Biochemist: Which surface of the target, a bacterial cyclophilin TM1367-like domain-containing protein, does this nanobody cover? Both chains are numbered sequentially.

Target: MGERIKITAGPIVLEAELGDTETAREVIKALPIESTAQTWGDEIYFTIPVQMGRDDTARDVVGMGEIGYWPPGRAFCIFFGPTPASEGNEIRAASAVNIIGRVLGDPTVLKQVKDGDIVRLEKKD

Starting nanobody: QVKLQQSGGGLVQPGGSLRLSCAASESVGSDSLMGWYRQAPGNQRELVATIAGYRRTKYADSVKGRFTISRDNAKNTVYLQMNNLEPGDTAVYYCNLAVDTGRNTVVDYWGQGTQVTVSS

Structural biologist: It covers an aromatic patch formed by the target's W40, Y45 and W70, the neighboring P71 and P72, and the charged R54 and R74. All structures and binding effects here are computed predictions, not measurements. Each mutant is built from, and compared with, the reference, meaning the best design so far.

Biochemist: What happens with Y54D and D108Q? Binder Y54 lies against target W40, A85 and A94, while binder D108 pairs with target R74.

Structural biologist: Predicted affinity is far lower, and the nanobody cannot be placed reliably. Losing the aromatic ring, the salt bridge or both could be responsible.

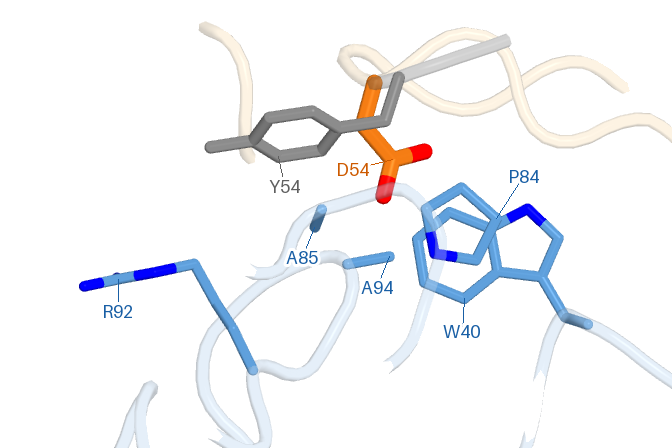
Y54D near target W40, A85 and A94, with the old side chain gray, the new one orange and target residues blue. Only one of the repeated predictions is pictured each time, with dashes for its possible hydrogen bonds; the text goes by what most predictions agree on, which may be fewer bonds.

Biochemist: And Y54W with L33S, where the leucine touches target P72?

Structural biologist: That mutant is much less likely to bind, by the model, and its placement is uncertain. Serine may cover the proline poorly, or tryptophan may be too bulky.

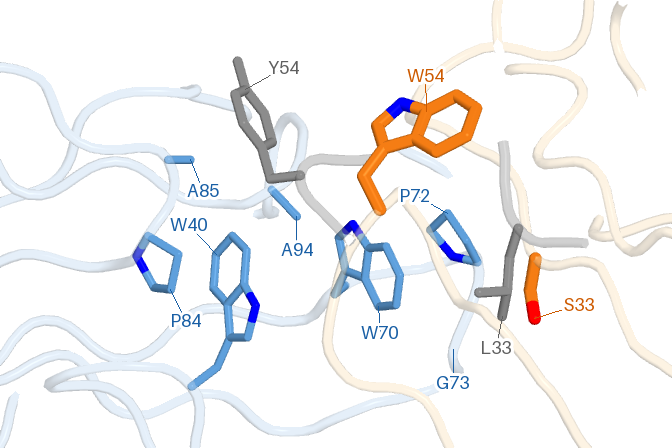
Y54W and L33S with target W40, W70, P72 and A94.

Biochemist: What about D100G with N104Y? The aspartate contacts target R54, P71 and P72 and hydrogen-bonds to the R54 backbone. The asparagine only grazes target G53 and R54.

Structural biologist: The pair is predicted to impair binding severely. No dependable complex emerges. Removing the well-connected aspartate seems the likelier cause, though the substitutions are not separated.

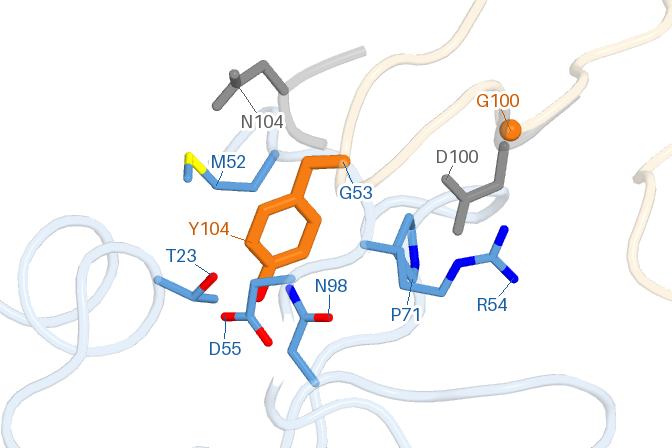
N104Y and D100G beside target G53, R54 and P71.

Biochemist: Binder R56, in CDR2, rests on target W40, Y45, W70 and A94 and forms a salt bridge with target E43. How does R56M fare?

Structural biologist: It is expected to be a much weaker binder, without a clear docking position. Methionine can cover aromatic rings but cannot pair with glutamate, which may matter in this sequence background.

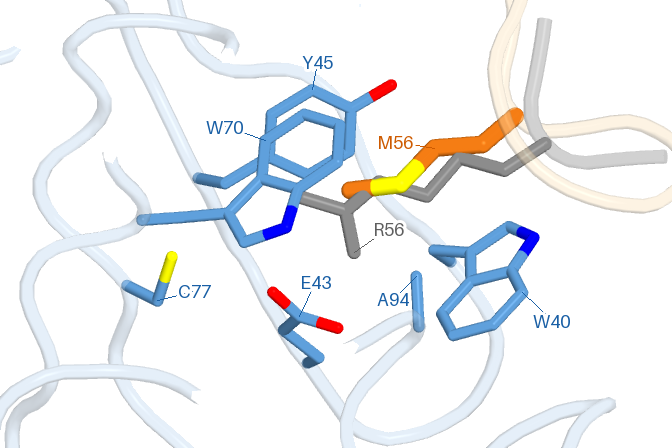
R56M among target W40, E43, Y45 and W70.

Biochemist: In CDR1, S30 just brushes target A94. What does S30R do?

Structural biologist: Predicted affinity is higher, and this becomes the reference. The arginine forms a salt bridge with target D60. That probably outweighs its closeness to the positive target R92 and the loss of binder R56's contact with target A94.

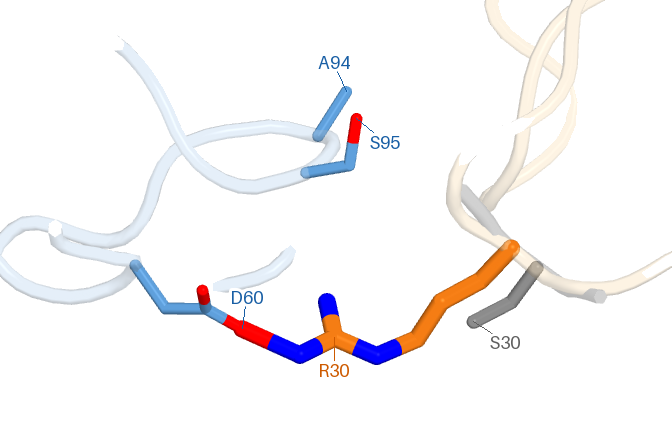
S30R with target D60, A94 and S95.

Biochemist: How about A98P, at a CDR3 alanine that lightly touches target P72?

Structural biologist: It is predicted to impair binding greatly. Proline keeps the light touch and binder R56 regains target A94, but binder D31 loses its salt bridge to target R54, and binder D100 leaves target P71. Proline's constrained backbone may shift the loops.

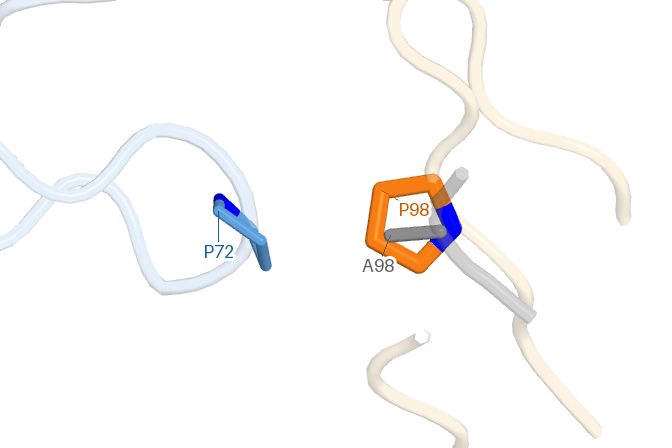
A98P beside target P72.

Biochemist: Suppose L33D, A52K, Y54F and R56Y come together. On the target, the leucine touches P72, the alanine W70, the tyrosine W40, A85 and A94, and the arginine E43 and the aromatic patch.

Structural biologist: By the model, binding is far less likely, and no trustworthy arrangement appears. Placing two charges against nonpolar surface could be costly, but no single substitution can be blamed.

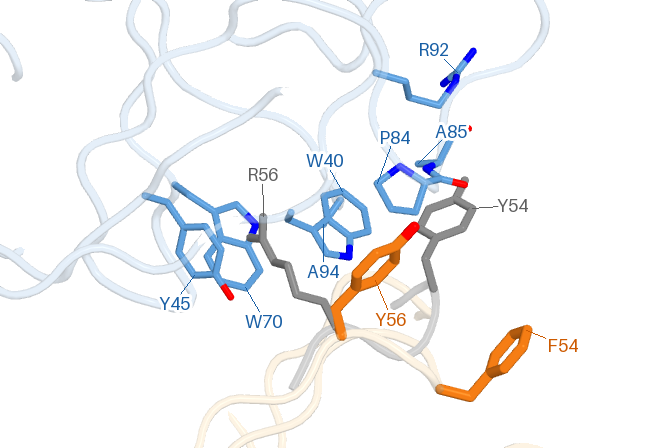
R56Y and Y54F near target W40, Y45, W70 and A94.

Biochemist: And R30M with T101Y? The arginine pairs with target D60, while the threonine has no stable contact.

Structural biologist: Predicted affinity is much lower, with the binding geometry unresolved. Methionine cannot keep the salt bridge, and tyrosine might also crowd CDR3.

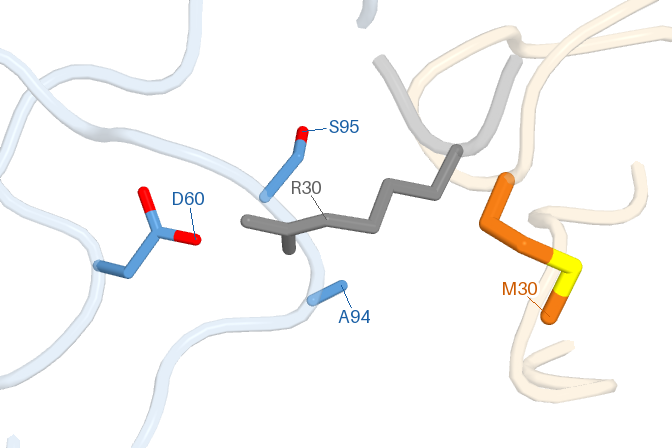
R30M with target D60, A94 and S95.

Biochemist: What if R56M comes with K58R, V99I and T105G? Binder R56 meets the aromatic patch and target E43, and binder K58 touches target Q38 and hydrogen-bonds to target T47. The valine has no steady partner, and binder T105 skims target G53.

Structural biologist: This mutant is expected to be a stronger binder, so all four substitutions join the reference. Methionine covers target W40, Y45, W70 and A94, arginine keeps the T47 hydrogen bond, and the other two add no contacts. R56M alone fares badly, so its effect apparently depends on its companions or on binder R30. The contacts don't reveal which.

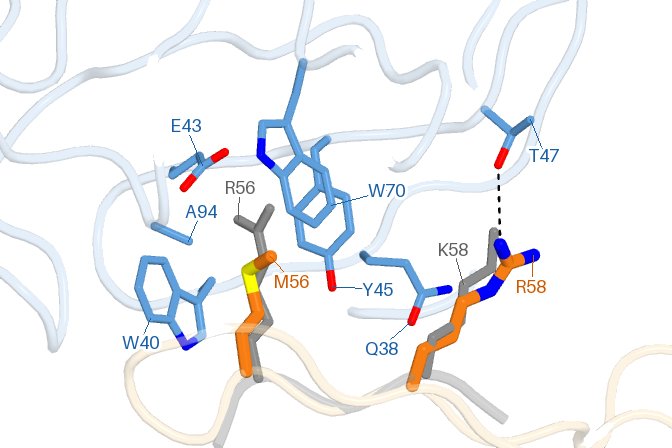
R56M and K58R with target Q38, W40, Y45, T47 and W70.

Biochemist: In this reference, binder R30 only grazes target A94, and binder T57 grazes target Y45. What do R30K and T57Y do?

Structural biologist: They are predicted to impair binding sharply. Lysine finds no lasting contact. Binder Y57 and Y54 gain backbone hydrogen bonds to target Y45 and W40 respectively, and Y54 reaches target P84. However, binder Y54 and M56 both leave target A94, and binder D100 loses a contact with target G53. The lost packing may outweigh the gains.

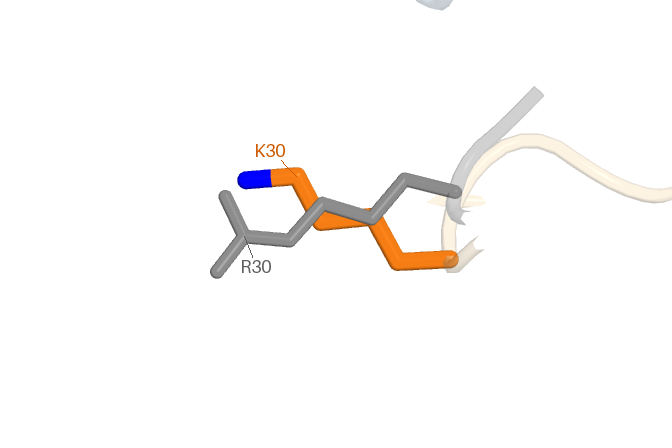
R30K, with no target residue near enough to draw.

Biochemist: Binder V106 sits against target P71. What about V106D?

Structural biologist: Predicted affinity is far lower, and the complex is poorly defined. A proline ring offers aspartate little in return for shedding water, so this spot probably needs a nonpolar side chain.

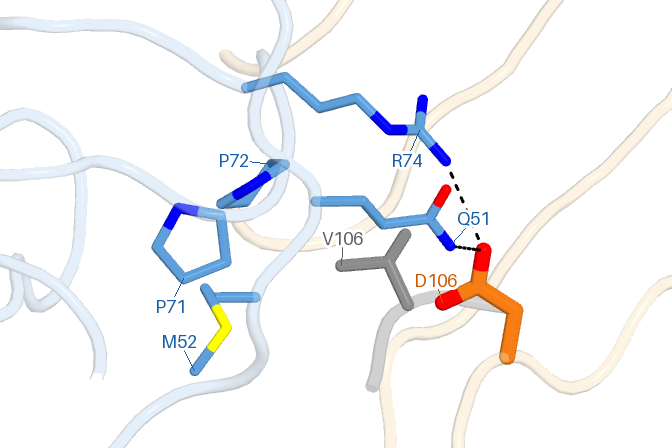
V106D near target P71, P72 and R74.

Biochemist: Neither V28 nor R55 of the binder touches the target consistently. How do V28P and R55D fare?

Structural biologist: Together they are predicted to improve binding, giving a new reference. Neither new residue makes steady contact, but binder L33 now also reaches target W70. The benefit may be indirect, through loop shape or overall charge.

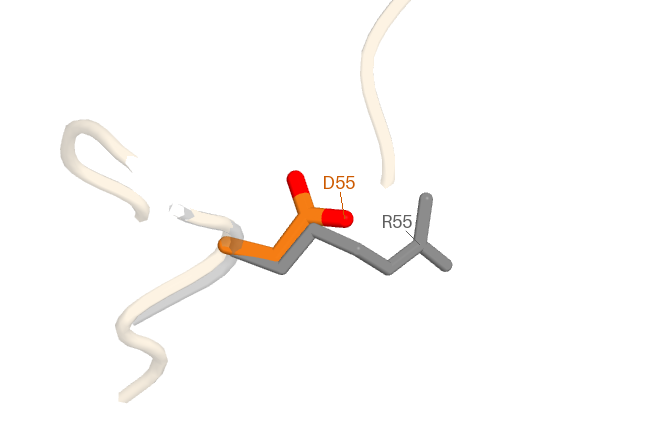
R55D, with no target residue close enough to show.

Biochemist: Take G53A, Y54H, R58E and G105W. On the target, the first glycine brushes W40 and A94, the tyrosine contacts both plus A85, the arginine engages Q38 and T47, and the second glycine brushes G53.

Structural biologist: That is expected to be a weaker binder. Most contacts persist, but glutamate lacks the hydrogen bond to target T47, and binder D100 comes away from target G53. Either loss might contribute.

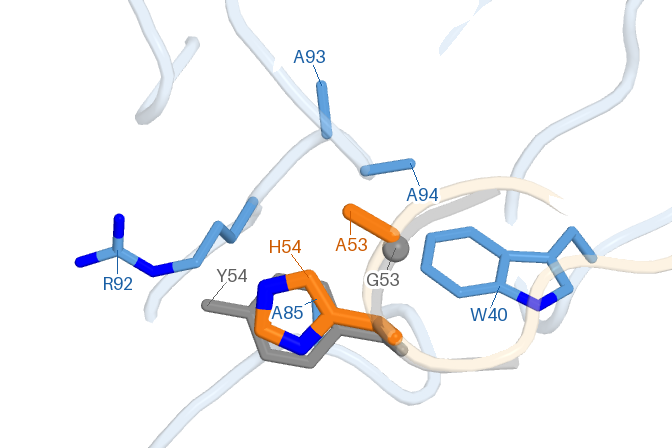
Y54H and G53A by target W40, A85 and A94.

Biochemist: And R58L with T101E? The arginine holds target Q38 and T47, and the threonine now lightly touches target R54.

Structural biologist: The model makes this mutant much less likely to bind. Leucine keeps target Q38, but its side chain cannot hydrogen-bond to T47. Glutamate has no stable partner, and binder D100 loses a backbone hydrogen bond to target R54. The missing polar contacts are a plausible cause.

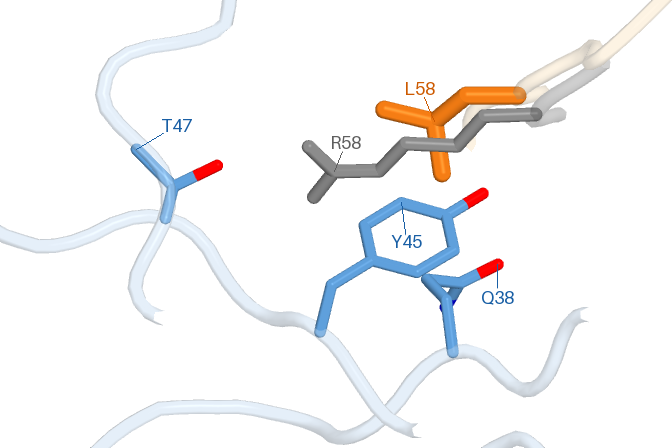
R58L with target Q38, Y45 and T47.

Biochemist: What about P28V and L33E? The proline has no regular contact, while the leucine lies on target W70 and P72.

Structural biologist: Predicted affinity is much lower, with no convincing placement. Earlier references dock with valine at binder position 28, so the charge against nonpolar rings is the stronger suspect.

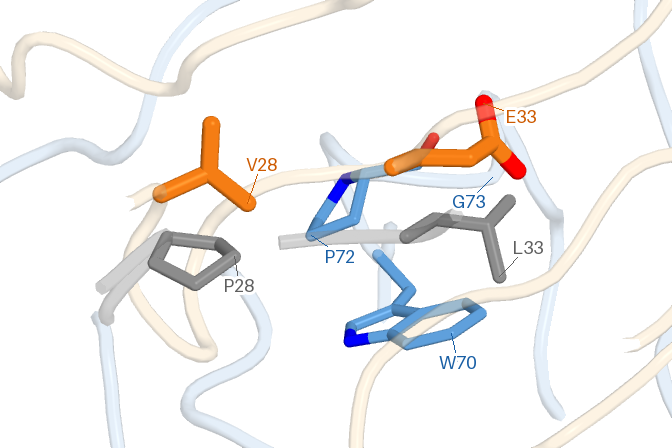
L33E and P28V with target W70, P72 and G73.

Biochemist: What does D108N do, given the aspartate's salt bridge with target R74?

Structural biologist: Predicted affinity is about the same, and the reference stays. Asparagine makes no steady contact, suggesting that the bridge contributes little. That also points toward Y54D as the main problem in the earlier pairing with D108Q.

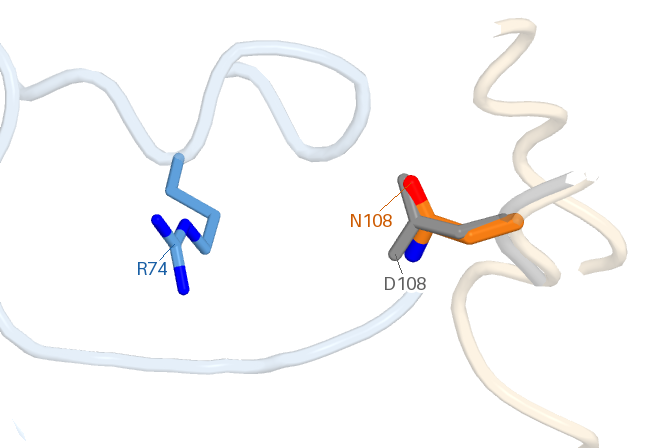
D108N beside target R74.

Biochemist: Which design is best overall?

Structural biologist: The one carrying V28P, S30R, R55D, R56M, K58R, V99I and T105G. Its predicted affinity is far higher than the starting nanobody's, and its interface is modelled with confidence.

Final nanobody: QVKLQQSGGGLVQPGGSLRLSCAASESPGRDSLMGWYRQAPGNQRELVATIAGYDMTRYADSVKGRFTISRDNAKNTVYLQMNNLEPGDTAVYYCNLAIDTGRNGVVDYWGQGTQVTVSS

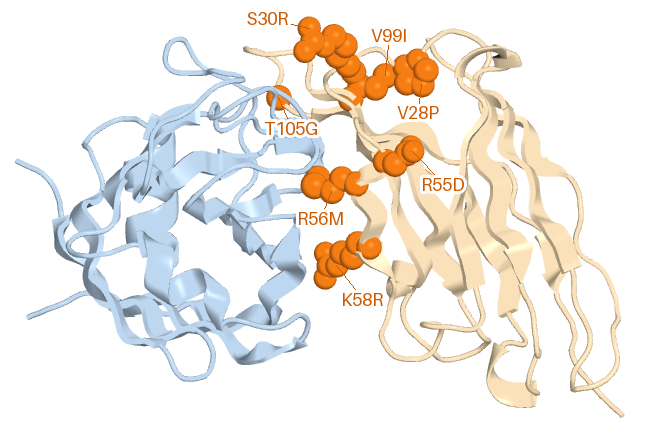
The final complex, with the target pale blue, the binder pale orange and side chains that differ from the start as orange spheres.

Biochemist: So what does this target want from a binder?

Structural biologist: The predictions favor nonpolar cover for its aromatic rings and prolines, supplied by binder L33, A52, Y54, M56 and V106, although methionine at 56 is favored only alongside other substitutions. Around that core, they favor an arginine at binder position 30 that can reach target D60, and a long hydrogen-bond donor at 58 for target T47. Binder D31 and D100 provide acidic partners for target R54, whereas the salt bridge to target R74 looks dispensable.

They disfavor aspartate at binder position 106 and proline at 98. Less certainly, because those substitutions come in groups, they also disfavor polar or charged residues at 33 and 52, replacing Y54 or D100, and losing the donor at 58.